Student: How does a small protein grip a site that mixes greasy side chains, charged groups and backbone in need of hydrogen bonds?

Tutor: It has to cover the nonpolar surface without leaving polar groups stranded away from water. Here the target is a type 1 glutamine amidotransferase domain-containing protein from Bacteroidota, and the binder is a 64-residue minibinder. All the structures and binding effects we discuss are computed, not measured.

Student: The target sequence is: MEKLREHIEQVAPLTDEELTGNGWVAMQKAKKLSDVDVSGYDAVFVPGGLAPMVDMPENPLLKQVLADTYERGAVVGAVCHGPVSLLNVKLSDGSYVVNGKNIASFTTDEEDNYARADVPFDLQTALTDQGAIFHAASPWSANSIADGRVVTGQNPASAKGVGEKIVNILEAQA

The starting binder is: RRRRRQDIETFDVRTGRPVRMRITADVDDDGRLSLEIPEPDPSASAPLAIVLPRDGDFEVVRVR

A model of the two together, with the target as the first chain:
Amino acid sequence: MEKLREHIEQVAPLTDEELTGNGWVAMQKAKKLSDVDVSGYDAVFVPGGLAPMVDMPENPLLKQVLADTYERGAVVGAVCHGPVSLLNVKLSDGSYVVNGKNIASFTTDEEDNYARADVPFDLQTALTDQGAIFHAASPWSANSIADGRVVTGQNPASAKGVGEKIVNILEAQA
Amino acid sequence: RRRRRQDIETFDVRTGRPVRMRITADVDDDGRLSLEIPEPDPSASAPLAIVLPRDGDFEVVRVR
Repeated sequence: MEKLREHIEQVAPLTDEELTGNGWVAMQKAKKLSDVDVSGYDAVFVPGGLAPMVDMPENPLLKQVLADTYERGAVVGAVCHGPVSLLNVKLSDGSYVVNGKNIASFTTDEEDNYARADVPFDLQTALTDQGAIFHAASPWSANSIADGRVVTGQNPASAKGVGEKIVNILEAQA
Repeated sequence: RRRRRQDIETFDVRTGRPVRMRITADVDDDGRLSLEIPEPDPSASAPLAIVLPRDGDFEVVRVR
């Protein structure tokens, strides 16, 4: 935990010119979640990366946004480490959104050979402890799951399947 | 027909070097949405969420 947090805090953003050349938007220039009314959107998804393992599990606004998104009938999606965003998301009935859901995420096996020393906890274990029905394919093999309006994918190769499943749900809702 | 493509630069959390993601949403002449989510680099710093309407005009939002 502390190594990744310290590393994230030490990494200086590149200059605007280095990050915002033709067609590029620097992460620092993206709108803040606090400044966006998410209620007008049909899906929210988290594309992954190691920083989410630090920034997302306890972020109160993100927990509220994901719970509200799910409960108004919209889609929540995440891939790779992005399913960490689904942790600690409580619905209005007091249950966790992942409880009883078929979920994929970056697996214990993948992390053991990737960034184990850098992450603050084991994502697969955390999701499972919160009641997810976890599905692990072979490391780096594509694996995506839609369980109702929760769409998750195991690793980078799974991103295509997550996108397709999100779209399928949105088309069915129309 | 509408197409929205957003190229986003984050950084590799270990090295500080830029990592680029491309999100594409396309609505064809029949009104069908297609969404292309990039294969994320697991080492990337991406405390981002994507908020997507069915018309494909998504926003990239930072969580912190």

Each design edits the parent sequence, meaning the best binder so far, and is compared with it. What does L48A do?

Tutor: It is predicted to be strongly deleterious. Binder Leu48, in the fourth strand, lightly touches target Met27, Val46, Pro47 and Met56. Alanine reaches only Pro47 and Met56, and the pose shifts. The binder's first strand also loosens, losing contact with target Trp24 and its backbone bonds to Val25. Leucine's bulk may help seat the binder.

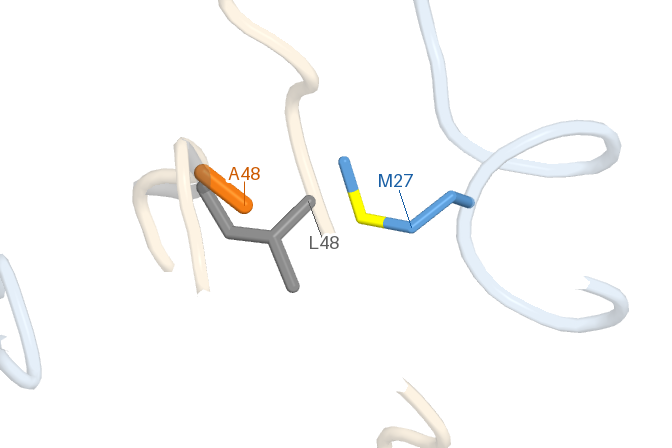
L48A near target Met27, with the old side chain gray, the new one orange and target residues blue. In every panel, a dashed line is a polar contact in that particular model; the description keeps to bonds found in a majority of the models.

Student: What about R62K?

Tutor: This design is less likely to bind, by the model. Lysine keeps the fifth strand's backbone bonds to target Lys31 and Leu33, but its hydrogen bond goes to the backbone of Met27 instead of Ala30. The first strand loosens as before. Arginine's broader hydrogen-bonding tip may suit this spot, despite the like charge of target Lys32 nearby.

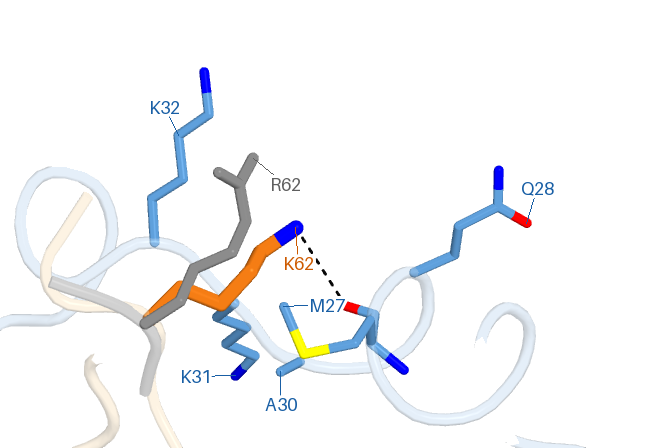
R62K with target Met27, Gln28, Ala30, Lys31 and Lys32.

Student: And P42R?

Tutor: The prediction is deleterious. Binder Pro42, in a loop, nestles against target Cys80, Tyr114, Trp140 and Pro156 and makes a backbone bond with Leu50. Arginine engages only Tyr114, and the first strand again loosens. A compact ring probably fits this largely nonpolar pocket better than a long charged chain.

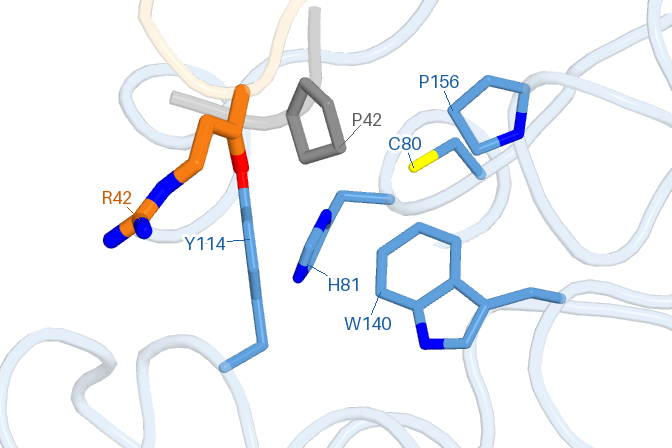
P42R with target Cys80, His81, Tyr114, Trp140 and Pro156.

Student: How does L52M fare?

Tutor: It is predicted to be deleterious. Both residues lie against target Ala43 and bond through the fourth strand's backbone to Asp42 and Ala43, so local contacts don't explain it. The first strand loosens here too, but a loss shared by such scattered edits says little about any one of them.

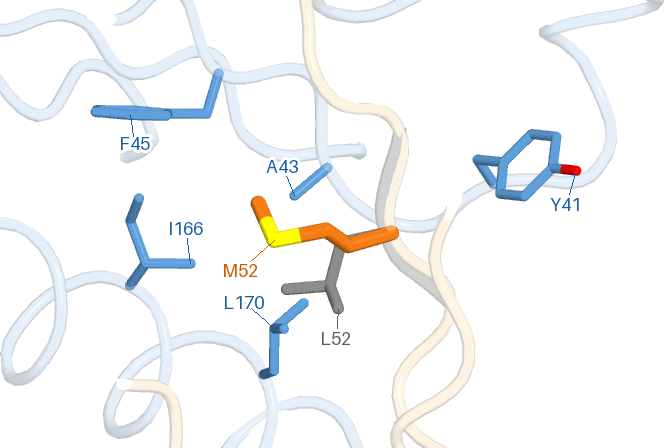
L52M with target Tyr41, Ala43, Phe45, Ile166 and Leu170.

Student: What happens with Q6Y?

Tutor: By the model, the design is far less likely to bind. Binder Gln6, in the first strand, rests against target Val25. With tyrosine, the complex has no reliable predicted arrangement, so a poor fit for the ring is only a guess.

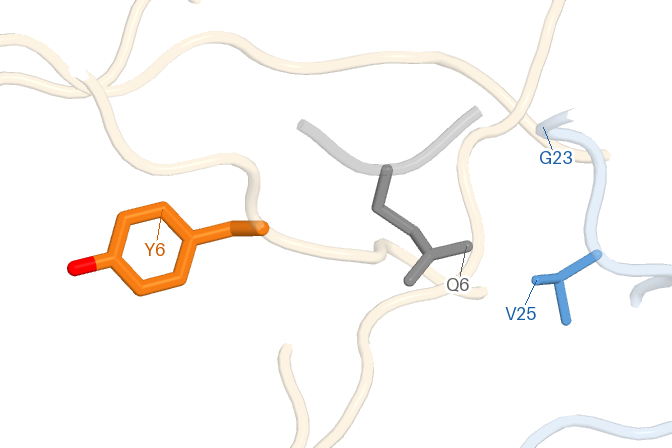
Q6Y laid onto the earlier design's pose, with target Gly23 and Val25.

Student: And I50T?

Tutor: That edit is predicted to be strongly deleterious. Binder Ile50, in the fourth strand, pairs its backbone with target Phe45 and presses its side chain against Phe45 and Pro47. The threonine design can't be placed with confidence. Threonine is also branched, but it is smaller and carries a hydroxyl, which probably suits this greasy patch poorly.

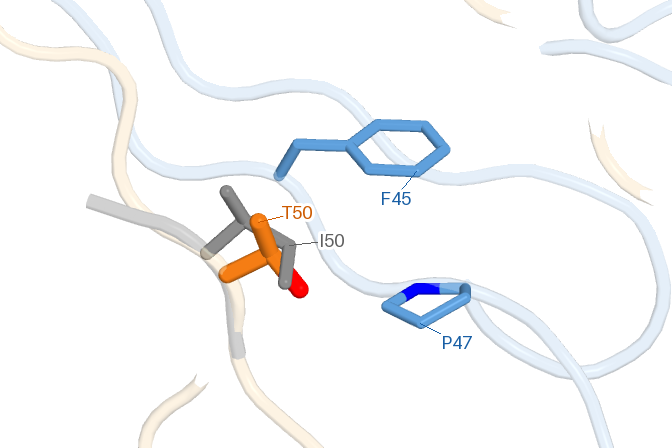
I50T with target Phe45 and Pro47.

Student: What does V60Y do?

Tutor: It makes the design less likely to bind, by the model. Binder Val60, in the fifth strand, just grazes target Ala30 and Lys31. Tyrosine gains a backbone bond with Lys31, but binder Val51, Pro53 and Glu59 lose packing around target Val38 and Tyr41. That loss may outweigh the gain.

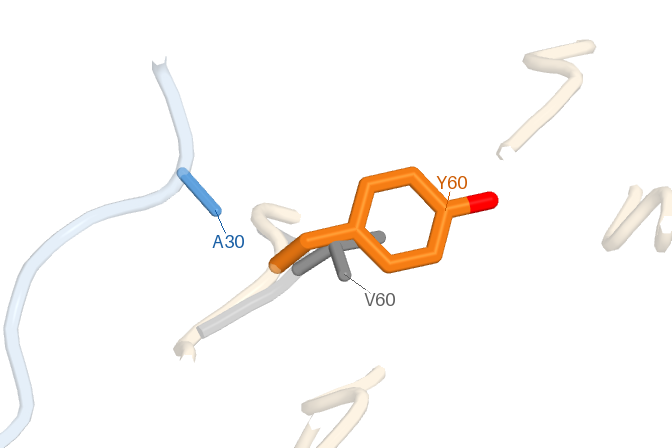
V60Y beside target Ala30.

Student: How about R64F?

Tutor: It is predicted to be deleterious. The binder's terminal Arg64 forms a salt bridge with target Asp55. Phenylalanine still touches Asp55 but cannot pair with its charge, and the first strand loosens. This design alone can't separate the missing charge from the added ring.

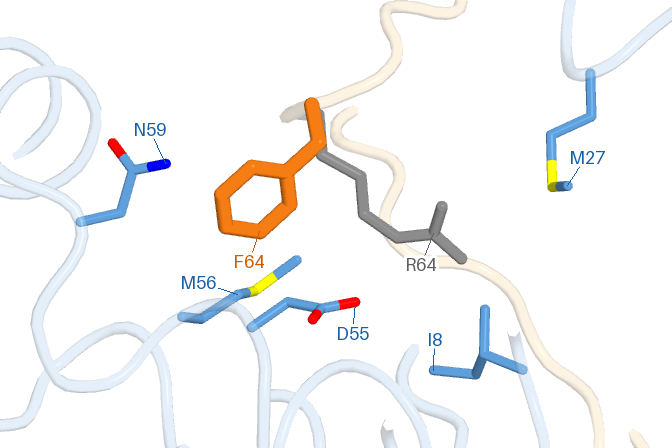
R64F with target Ile8, Met27, Asp55, Met56 and Asn59.

Student: And D7M?

Tutor: The model rates this design less likely to bind. Binder Asp7, in the first strand, makes backbone bonds with target Gly23 and Val25 and touches Gly23 and Trp24. Methionine keeps Trp24 and Val25 but lets go of Gly23, perhaps fraying the end of the pairing.

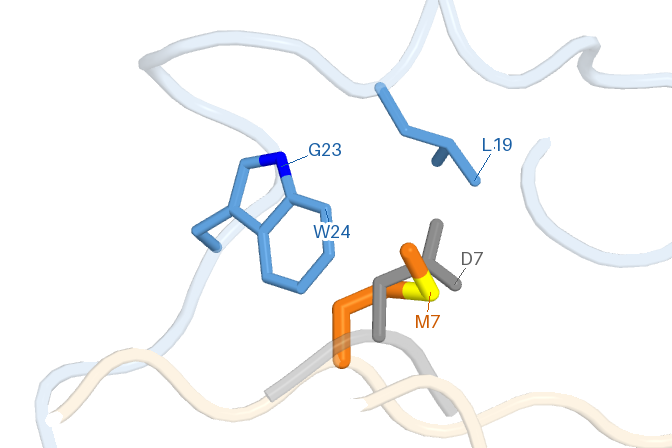
D7M with target Leu19, Gly23 and Trp24.

Student: What about D57E?

Tutor: The edit is predicted to be deleterious. Binder Asp57, in the fifth strand, only brushes target Tyr41, and glutamate makes no lasting contact. So small a difference doesn't explain the result, though the binder's own fold might prefer the shorter acid.

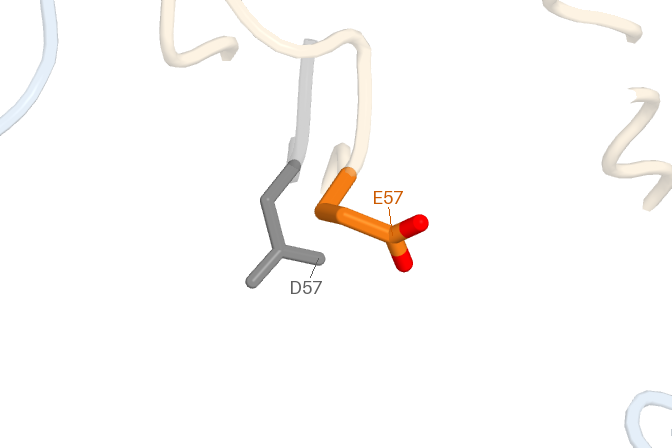
D57E, with no target residue close enough to be drawn.

Student: How does P53R fare?

Tutor: It is predicted to be beneficial and joins the parent sequence. Proline and arginine both lie against target Tyr41, so the contacts give no clear reason. Arginine restores a backbone NH to the binder's fourth strand and puts positive charge near target Asp42. Either might help, though no new bond appears.

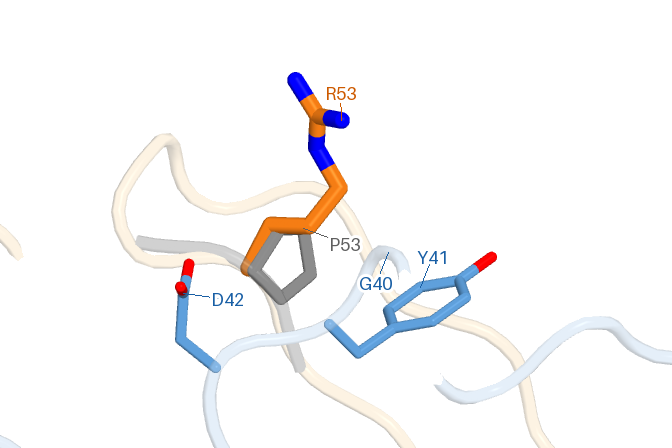
P53R with target Gly40, Tyr41 and Asp42.

Student: And P40L?

Tutor: This design is more likely to bind, by the model, so the parent sequence now carries both P53R and P40L. In this binder loop, proline touches target Val79 and Pro156, whereas leucine settles against Gly48. Binder Leu35 gains contact with target Phe45 and Ile166, and binder Asp41 hydrogen-bonds to target Tyr114, although binder Val13 leaves target Leu50. Replacing the rigid proline may let the loop seat better.

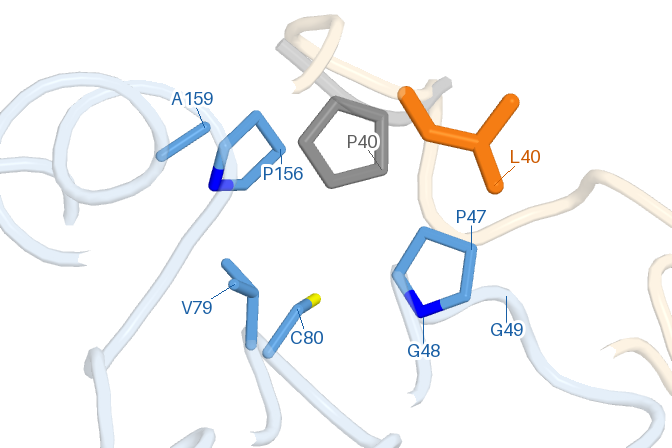
P40L with target Pro47, Gly48, Gly49, Val79, Cys80, Pro156 and Ala159.

Student: What does R64L do?

Tutor: It is predicted to be neutral, and the parent sequence keeps arginine. Leucine touches target Asp55 without the salt bridge, so that bridge seems dispensable here. Phenylalanine's trouble may have been its shape, although it was tried in an earlier parent sequence.

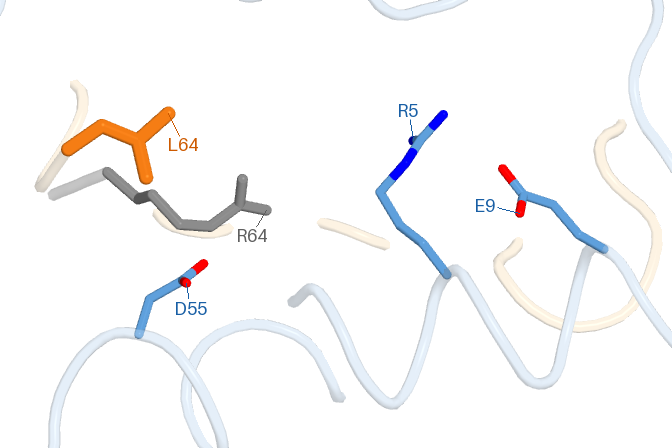
R64L with target Arg5, Glu9 and Asp55.

Student: And L48E?

Tutor: The prediction is deleterious. Binder Leu48 now sits against target Met27, while glutamate only skims Met27, Ala30, Val46, Pro47 and Met56. Binder Thr10 also loses Met27. These nonpolar neighbors probably offer a carboxylate little in return for the water it sheds.

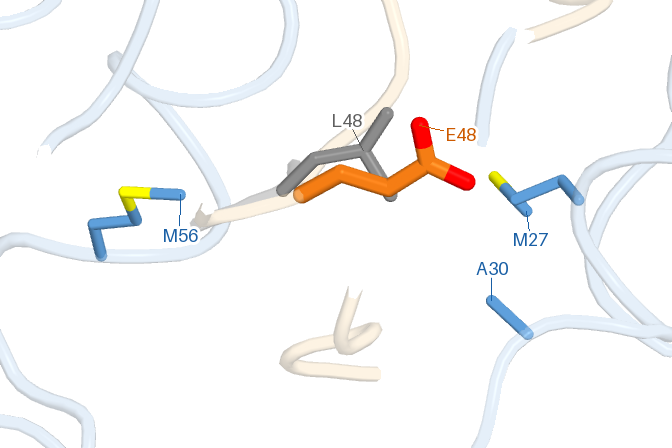
L48E with target Met27, Ala30 and Met56.

Student: What about L48I?

Tutor: That is predicted to be neutral, so leucine stays. Isoleucine keeps target Met27 and adds Pro47, while binder Ala44 loses its backbone bond with target Leu50. Taken with alanine and glutamate, this suggests the position needs nonpolar bulk more than an exact shape.

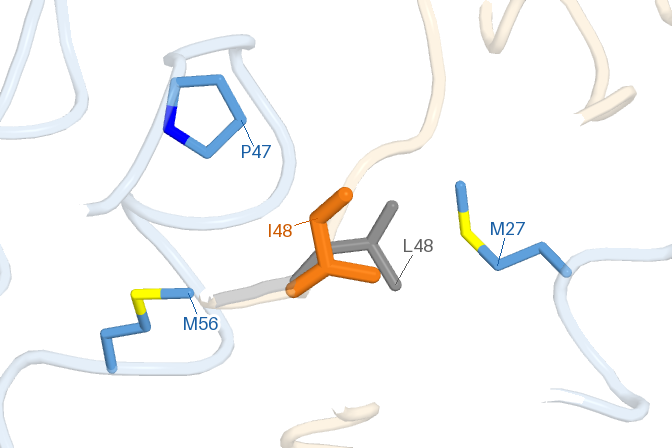
L48I with target Met27, Pro47 and Met56.

Student: How does P42K fare?

Tutor: It is far less likely to bind, by the model. Lysine gives up proline's fit against target Cys80, Tyr114, Trp140 and Pro156, along with the bond to Leu50, for a backbone hydrogen bond to Tyr114. Binder Arg14 and Asp41 lose contacts with that tyrosine as well. As with arginine, a flexible cation seems ill suited to the pocket.

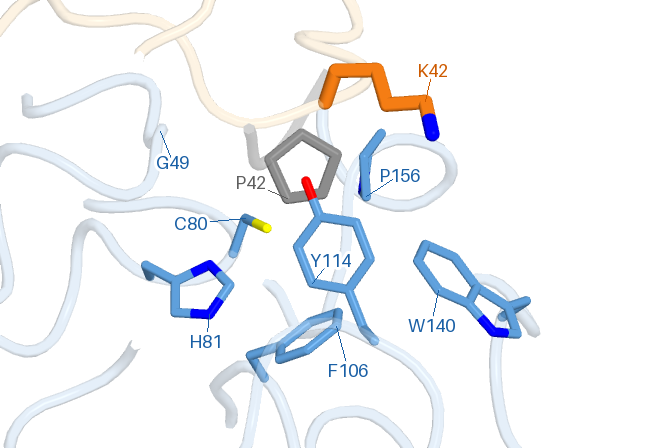
P42K with target Gly49, Cys80, His81, Phe106, Tyr114, Trp140 and Pro156.

Student: And R54Y?

Tutor: The edit is predicted to be neutral and is not kept. Binder Arg54, in a loop, forms a salt bridge with target Asp42 and hydrogen bonds to Gln173 and the Leu170 backbone. Tyrosine retains the backbone bond to Asp42 and leans on Leu170, Glu171 and Ala174. Packing apparently compensates for the lost polar contacts.

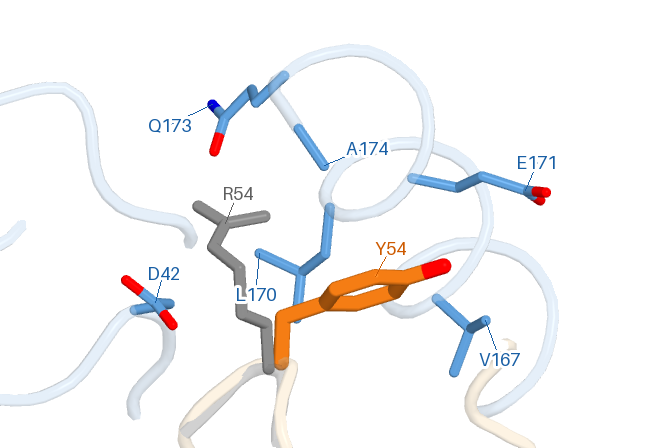
R54Y with target Asp42, Val167, Leu170, Glu171, Gln173 and Ala174.

Student: What happens with L40D?

Tutor: It is predicted to be strongly deleterious. Aspartate loses leucine's contact with target Gly48 and only grazes Pro156, while binder Arg14 no longer rests on target Tyr114. Proline and leucine are both nonpolar, so a charge in this recess is probably costly.

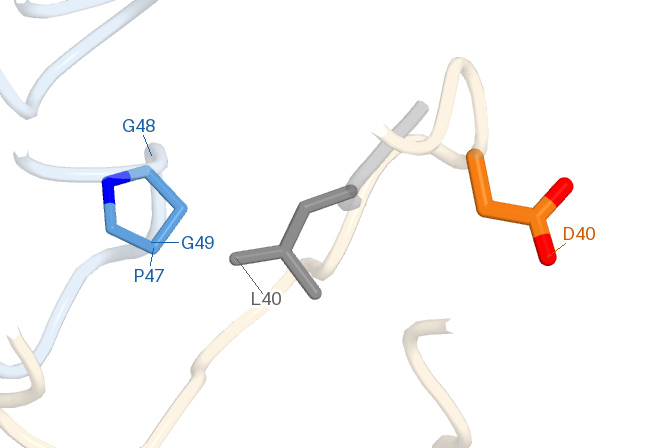
L40D with target Pro47, Gly48 and Gly49.

Student: And E39D?

Tutor: By the model, this design is less likely to bind. Either acid touches target Pro156, but with aspartate, neighboring binder Leu40 loses target Gly48. The shorter side chain may alter how the loop lies.

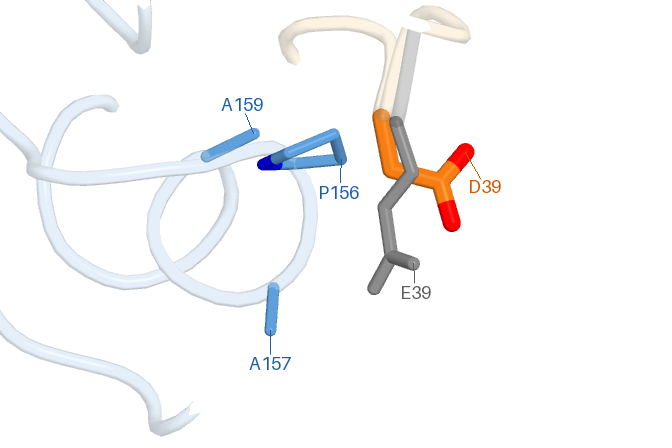
E39D with target Pro156, Ala157 and Ala159.

Student: Which design is best overall?

Tutor: The one carrying P53R and P40L. By the model, it is far more likely to bind than the start, and its interface is predicted with confidence.

Its sequence is: RRRRRQDIETFDVRTGRPVRMRITADVDDDGRLSLEIPELDPSASAPLAIVLRRDGDFEVVRVR

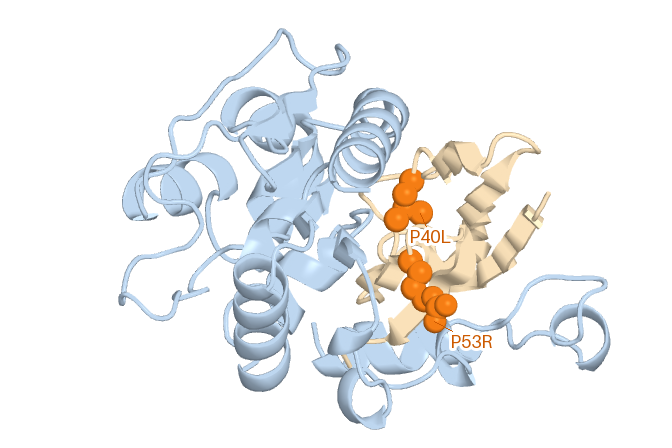
The final complex, with the target pale blue, the binder pale orange and side chains that differ from the start as orange spheres.

Student: So what does this target want from a binder?

Tutor: The predictions favor backbone pairing supported by nonpolar side chains. The binder's first strand pairs with target Val25 and Met27, its fourth with Asp42, Ala43 and Phe45, and its fifth with Lys31 and Leu33.

On the binder, they favor proline at 42 for the pocket by target Tyr114 and Trp140, leucine at 40 against target Gly48, isoleucine at 50 against target Phe45 and Pro47, and leucine or isoleucine at 48 by target Met27. Arginine is preferred to proline at 53 and to lysine at 62. The salt bridges from binder positions 54 and 64 look negotiable, since tyrosine and leucine, respectively, are tolerated there.

The predictions argue against charge at binder positions 40, 42 and 48, smaller side chains at 48 and 50, and aromatic rings at 6, 60 and 64. They also favor keeping binder Asp7, Glu39, Leu52 and Asp57, where even a similar replacement at the last three is predicted to be deleterious.